The target is NAD(P)H-dependent oxidoreductase subunit E from Ruthenibacterium.

Target sequence: MDSHAAISEILDYYANRSDKSDQTVIISLLRELQQANGCIPVSLQERAANAAGVPVSIIRTLMKFHSDLKSSDYRHEITVCTGVRCGSQHASSLLALLRQELKPNKDGISEDGSIRLCVQSCFKKCRSAPNVMVDEVLHPAATREDVLAILNQLRTREKE

Starting minibinder sequence: MSEEEKIFNELQQLGYKLLDELIKSNPSLSEETSDLIRELFIQLQTKIRKEFEKEMKKIREAQ

Backbone model:
Amino acid sequence: MDSHAAISEILDYYANRSDKSDQTVIISLLRELQQANGCIPVSLQERAANAAGVPVSIIRTLMKFHSDLKSSDYRHEITVCTGVRCGSQHASSLLALLRQELKPNKDGISEDGSIRLCVQSCFKKCRSAPNVMVDEVLHPAATREDVLAILNQLRTREKE
Amino acid sequence: MSEEEKIFNELQQLGYKLLDELIKSNPSLSEETSDLIRELFIQLQTKIRKEFEKEMKKIREAQ
């Protein structure tokens, strides 16, 4: 089951619970989303808030006060599309390269803490796959060389 | 889902919405204070739900 379908099933299950707005239930939702996606990006936080029937500020507060739900202030975010239509062998190769270079922890944070690596199932730009998002900037038809150049640029900014 | 549970869920959701609006309407609050208020409210809601579930169990058993 790809991560897009798993995320949708998780959100539907929790949205239909009678106790969906209870703290314990929301934390279970967030843990399942993190296990399925690797991280909880802003767009997924908003979808979790909608499913739970609470403002996104409540989601962010829960993540801040629960250590297994990362609420870090990383400086950059890289997201790779791995959905059914975007999950080509090229996308899998780019993700493997990023994992090798960043060596992210279980929350997706690189060894130096500066970059969060996330996986998302659909950017709705599948005709330009493989798609990589860096700090809200889409990189369509990304190559391995493009990814390495991006990492070098981010490391230079980090030193500044 | 019983009518009582539906009403309780609506109250819980409204409480979170009102809290968010109240914090937003007080921009002099620090982010640290706002986070504390949200966490305390979340803890309060959890305790209230536990008491609600105890009372609903009593009502169901009494028929």

Every structure and binding outcome here is a computed prediction, with no measurement behind it.

## Trial 1: E4L, R38H, I42V

The starting design receives E4L, R38H and I42V, and the predicted effect is positive. On binder helix 2, Arg38 lies against target Ser57 and Thr61; His38 keeps both contacts and adds a hydrogen bond to the serine. Binder Ile42 touches target Gln23, Ile58, Thr61 and Leu62, whereas the smaller Val42 meets Thr61 and Phe65 and hydrogen-bonds to Gln23 through its backbone.

On helix 1, position 4 has no lasting target contact before or after. Binder Gln12 lets go of target Ser21, while binder Gln13 picks up Ser21 and the Gly53 backbone, and binder Asn9 reaches target Asp19. No single mutation can be credited. All three are carried forward in the reference, the best design so far.

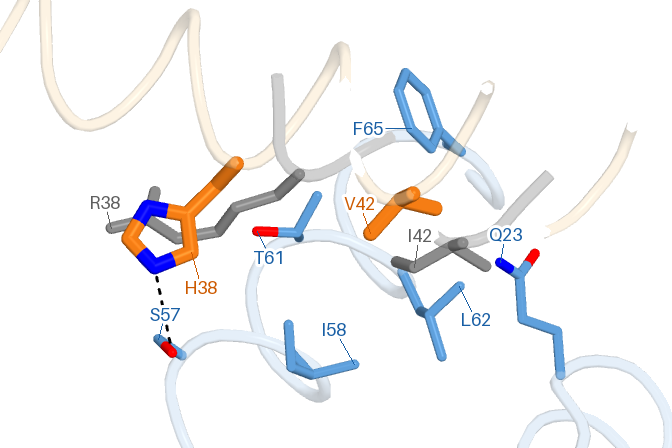
I42V and R38H, with old side chains in gray, new ones in orange and target residues, including Gln23, Ser57 and Thr61, in blue. Dashes in these pictures mark polar contacts in a single prediction; the text follows the consensus of the predictions, so the two can differ.

## Trial 2: Q12R, Q13K, Q45S

With Q12R, Q13K and Q45S, the design is far inferior to the reference by the score. Binder Gln12 and Gln45 only graze the target, but Gln13 hydrogen-bonds to the backbone of target Gly53. Trading that neutral amide for a longer, charged lysine may disrupt the bond, although the variant has no reliable pose in which to check.

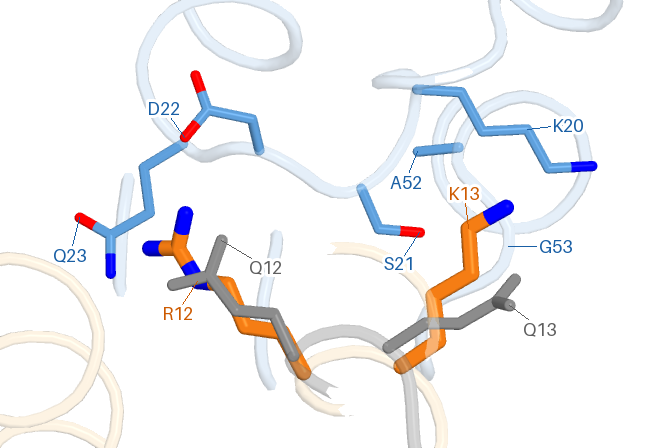
Q13K and Q12R, overlaid on the reference pose near target Ser21, Asp22 and Gly53.

## Trial 3: Q12R, S34K, L36K

Combining Q12R with S34K and L36K has a strongly negative predicted effect. Binder Arg12 gains a salt bridge to target Asp22 and touches Ser21. However, binder Gln13 loses target Ser21 and Gly53, and binder Asn9 loses target Asp19.

Positions 34 and 36 make no steady target contact in either design, so any harm from the lysines is presumably indirect, perhaps through the binder's fold. A new salt bridge does not guarantee a better design.

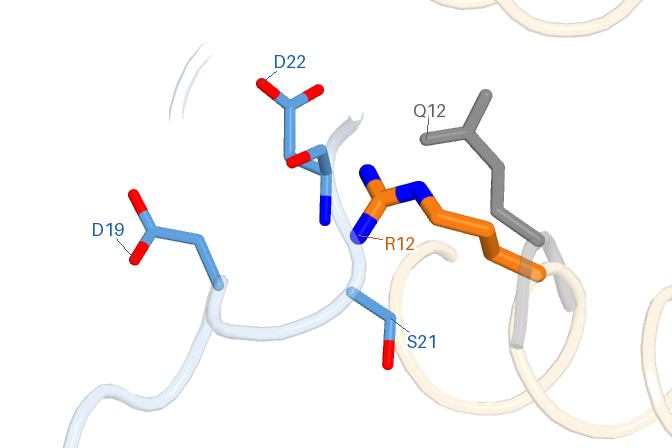
Q12R beside target Asp19, Ser21 and Asp22.

## Trial 4: N9S, D35E, V42A

The mutations N9S, D35E and V42A give a design that is much inferior by the score. In the reference, binder Asn9 hydrogen-bonds to the backbone of target Ser18, binder Asp35 pairs with target Lys64, and binder Val42 rests on target Thr61 and Phe65. The variant cannot be placed with confidence. Glutamate preserves the charge, but serine may fall short of its partner, and alanine probably leaves nonpolar surface uncovered.

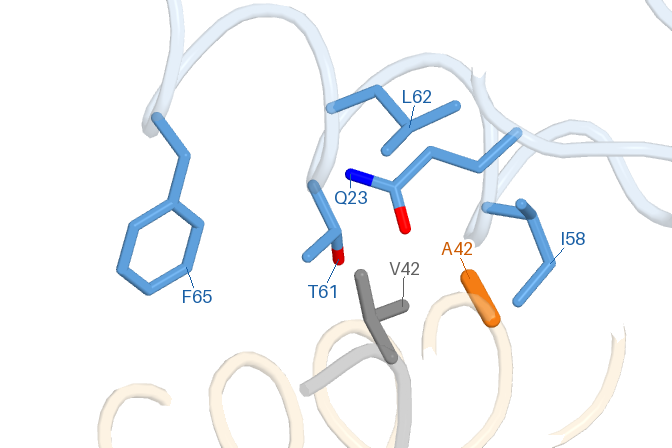
V42A among target Gln23, Ile58, Thr61, Leu62 and Phe65.

## Trial 5: Q13K, Y16K, K17M

Helix 1 takes Q13K, Y16K and K17M, with a large negative predicted effect. Binder Tyr16 covers target Val54 and Ile58 and hydrogen-bonds to Gln23, while binder Lys17 is peripheral. Lysine at 16 would put a charge where a ring covers hydrophobic side chains, and the Gln13 amide goes too. Either loss could explain why no dependable pose emerges.

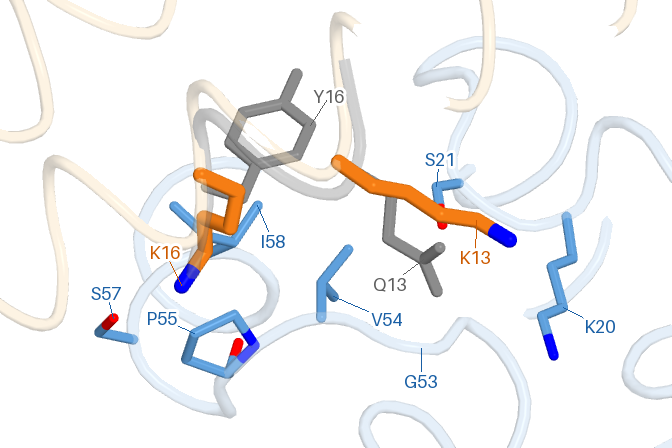
Y16K and Q13K, overlaid on the reference pose near target Gly53, Val54 and Ile58.

## Trial 6: Y16M, D20I, R49K

For Y16M, D20I and R49K, the predicted effect is sharply negative. Binder Asp20, on helix 1, sits against target Pro55 and hydrogen-bonds to Ser57, a bond isoleucine's side chain cannot make. Binder Arg49, on helix 2, forms a salt bridge with target Asp22; lysine keeps the charge but lacks arginine's broad hydrogen-bonding head. With the Tyr16 ring also gone and the new pose uncertain, the causes cannot be separated.

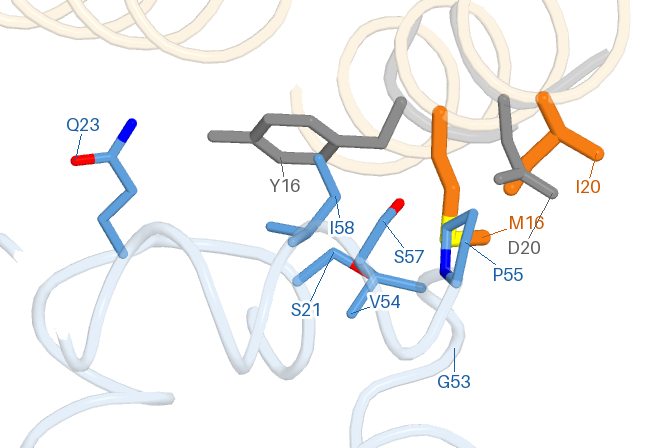
Y16M and D20I, overlaid on the reference pose near target Pro55, Ser57 and Ile58.

## Trial 7: L19I, E39D, Q45E

The variant carrying L19I, E39D and Q45E is far inferior by the score. Binder Glu39, on helix 2, pairs with target Lys64 and leans on Phe65, and the shorter aspartate may not reach them. Binder Leu19 and Gln45 merely brush target Ile58 and Gln23, respectively. Each mutation looks conservative, yet together they leave no trustworthy pose.

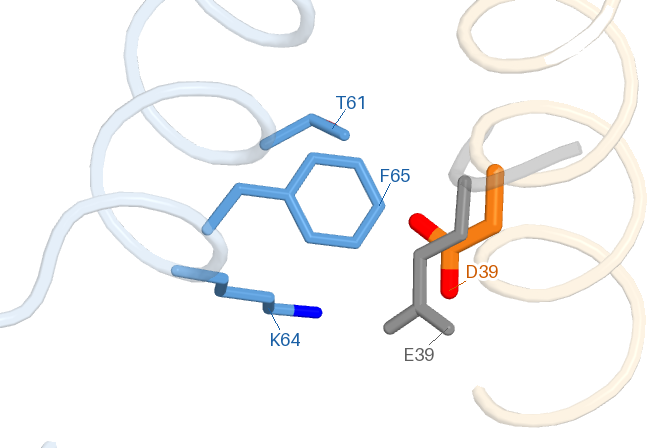
E39D, overlaid on the reference pose near target Thr61, Lys64 and Phe65.

## Trial 8: Y16M, D20M, E39L

Here the mutations are Y16M, D20M and E39L, and their predicted effect is strongly negative. They remove the groups that bond to target Gln23, Ser57 and Lys64, respectively. Leucine could in principle suit target Phe65, but the modelled complex is too uncertain to show this. Added hydrophobicity apparently does not make up for what is lost.

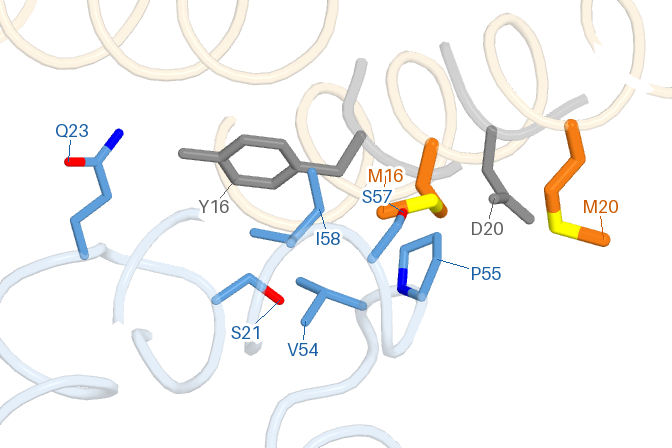
Y16M and D20M, overlaid on the reference pose near target Gln23, Val54 and Ser57.

## Trial 9: E39R, V42S, T46N

Placing E39R, V42S and T46N on helix 2 makes the design greatly inferior by the score. The new contacts are unresolved, so the old ones must guide us. Arginine would face the like charge of target Lys64, serine would offer target Phe65 little nonpolar surface, and asparagine may not reproduce the hydrogen bond from binder Thr46 to target Gln23.

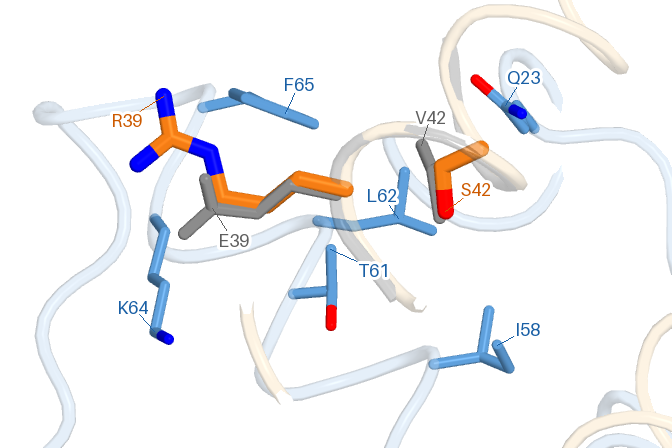
V42S and E39R, overlaid on the reference pose near target Thr61, Lys64 and Phe65.

## Trial 10: Y16F, K17Q, R49N

Y16F, K17Q and R49N together have a large negative predicted effect. Phenylalanine keeps the ring of binder Tyr16 but lacks the hydroxyl that presumably bonds to target Gln23. Asparagine, short and neutral, cannot replace the salt bridge from binder Arg49 to target Asp22. No reliable pose results, but the accompanying mutations prevent us from calling the hydroxyl essential.

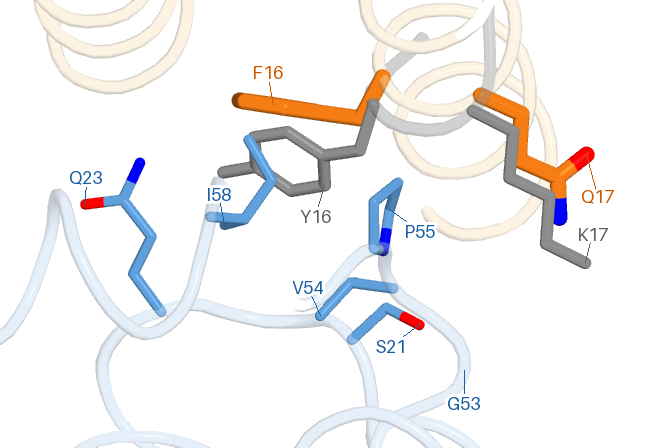
Y16F and K17Q, overlaid on the reference pose near target Gln23, Val54 and Ile58.

## Trial 11: Q12Y, Q13Y, D20W

Q12Y, Q13Y and D20W put aromatic rings along helix 1, and the result is inferior by the score by a wide margin. They replace the side chains that hydrogen-bond to target Gly53 and Ser57. The rings may be too bulky for these sites, though the binder's placement is too doubtful to confirm a clash.

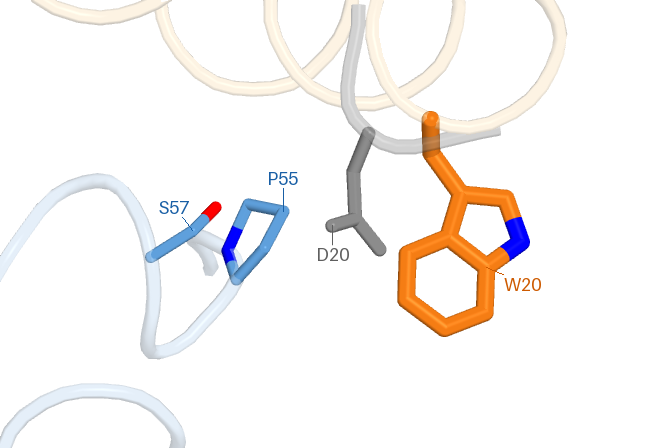
D20W, overlaid on the reference pose near target Pro55 and Ser57.

## Trial 12: N9Q, E39F, T46S

When N9Q, E39F and T46S are introduced, the predicted effect is heavily negative. Binder Phe39 gives up the salt bridge to target Lys64, and no credible pose shows it gaining anything from target Phe65. The other mutations keep their polar groups but change length or branching, which may disturb the hydrogen bonds to target Ser18 and Gln23.

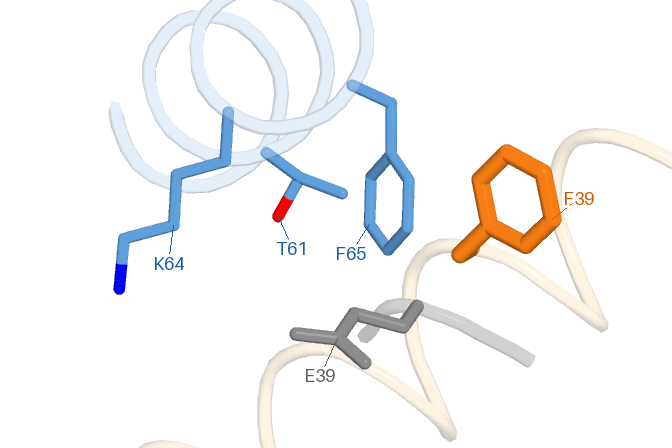
E39F beside target Thr61, Lys64 and Phe65.

## Trial 13: D20P, E39S, R49Y

This trial makes D20P, E39S and R49Y; by the score, it is far inferior. The charged partners of target Lys64 and Asp22 both disappear, as does the carboxylate that bonds to target Ser57. Proline, lacking a backbone NH, may also distort helix 1. Any of these could account for the unsettled pose.

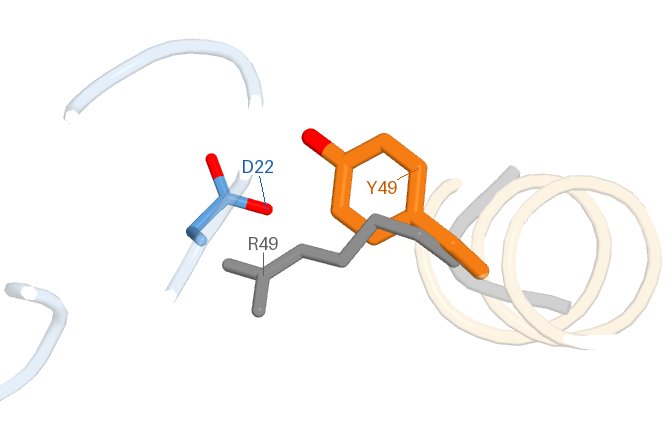
R49Y, overlaid on the reference pose near target Asp22.

## Trial 14: Y16H, K17F, Q43S

The predicted effect of Y16H, K17F and Q43S is strongly negative. Histidine is smaller and more polar than tyrosine, so it probably covers target Val54 and Ile58 less well. Serine may lose the contact that binder Gln43 makes with target Phe65. Without a dependable pose, the role of binder Phe17 is unknown.

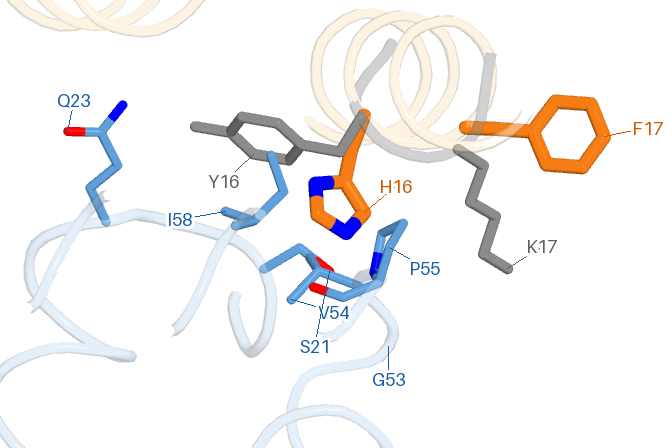
Y16H and K17F, overlaid on the reference pose near target Val54, Pro55 and Ile58.

## Trial 15: Y16L, K17Y, V42W

After Y16L, K17Y and V42W, the design is much inferior by the score. Leucine retains hydrophobicity at binder position 16, but neither the flat ring nor the hydroxyl. Tryptophan is far larger than the valine that fits against target Thr61 and Phe65 and may push the surfaces apart. This remains an inference, since the variant finds no clear placement.

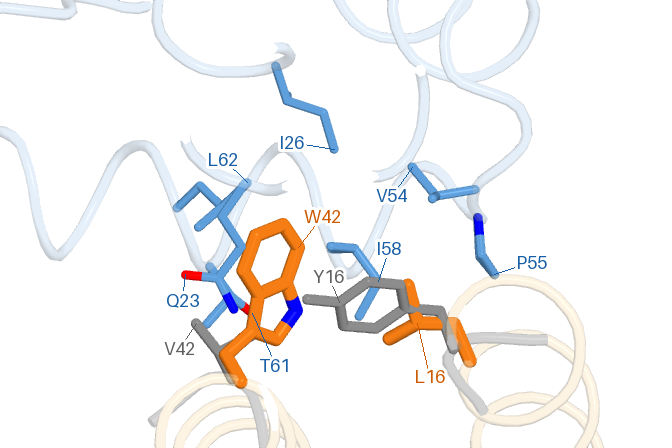
V42W and Y16L, overlaid on the reference pose near target Gln23, Ile58 and Thr61.

## Trial 16: D20E, L22F, E39I

With D20E, L22F and E39I, the design is far superior to the reference by the score. Binder Ile39 gives up the salt bridge to target Lys64 and lies against Thr61, Leu62 and Phe65, a largely nonpolar patch. Binder Glu20 keeps the contact with target Pro55 and the hydrogen bond to Ser57. Binder position 22 has no steady target contact before or after.

The pose shifts. Target Lys64 gains a salt bridge from binder Glu31 and contact with binder Asp35, and binder Tyr16 extends onto target Pro55. Meanwhile, binder Asn9 releases target Ser18 and Asp19, and binder Gln13 leaves target Ser21.

Isoleucine's fit is a plausible contributor, but it is not isolated. Leucine and phenylalanine at 39 appear in far inferior designs, so either shape or the accompanying mutations may decide the matter. This variant, with all three mutations, becomes the reference.

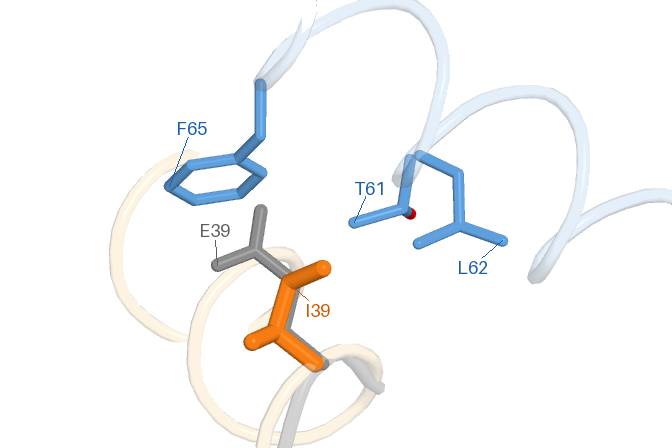
E39I near target Thr61, Leu62 and Phe65, with the old binder laid onto the new pose.

## Trial 17: D35Q, R49Y, K50I

Adding D35Q, R49Y and K50I to the new reference has a large negative predicted effect. Binder Asp35 pairs with target Lys64 and touches Thr61 and Phe65, while binder Arg49 pairs with target Asp22 and touches Asp19. Binder Lys50 only skims Asp22. The neutral replacements remove salt bridges at both ends of the contact face of helix 2, which may be why no reliable pose remains.

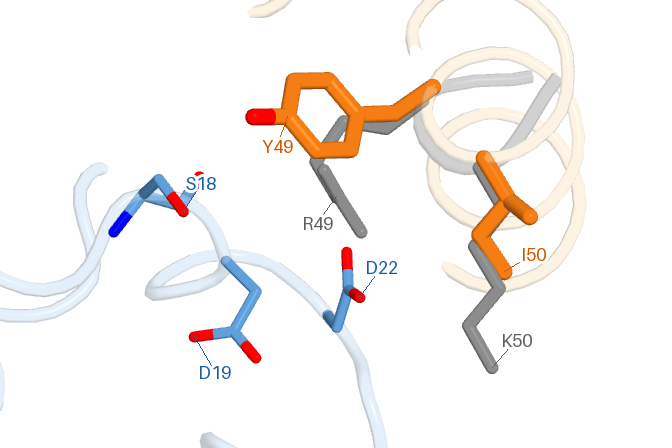
R49Y and K50I, overlaid on the reference pose near target Ser18, Asp19 and Asp22.

## What the target wants

The best design comes from trial 16. It carries E4L, D20E, L22F, R38H, E39I and I42V, is far superior to the start by the score, and has a confidently predicted interface.

Final sequence: MSELEKIFNELQQLGYKLLEEFIKSNPSLSEETSDLIHILFVQLQTKIRKEFEKEMKKIREAQ

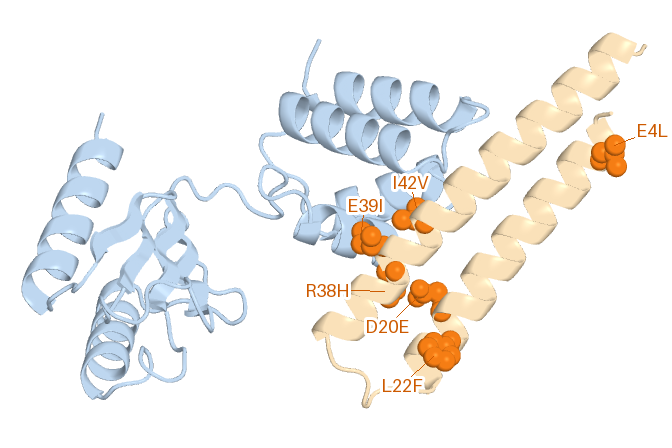
The final complex, with the target pale blue, the binder pale orange and side chains that differ from the start as orange spheres.

The predictions favor a nonpolar center: binder Tyr16 over target Val54, Pro55 and Ile58, a compact valine at 42 against target Gln23 and Ile58, and isoleucine at 39 against target Thr61, Leu62 and Phe65.

Around it, they favor hydrogen-bonding side chains: binder Gln13 for the backbone of target Gly53, an acid at 20 and histidine at 38 for target Ser57, and binder Thr46 for the backbone of target Gln23. Complementary charges flank these contacts, with binder Glu31 and Asp35 facing target Lys64, and binder Arg49 facing target Asp22.

They disfavor designs that replace binder Gln13, Tyr16, Asp35 or Arg49, remove the acid at 20, or make position 42 very small, polar or bulky. Because every trial changes several residues, these preferences describe combinations, and no single position is shown to be indispensable.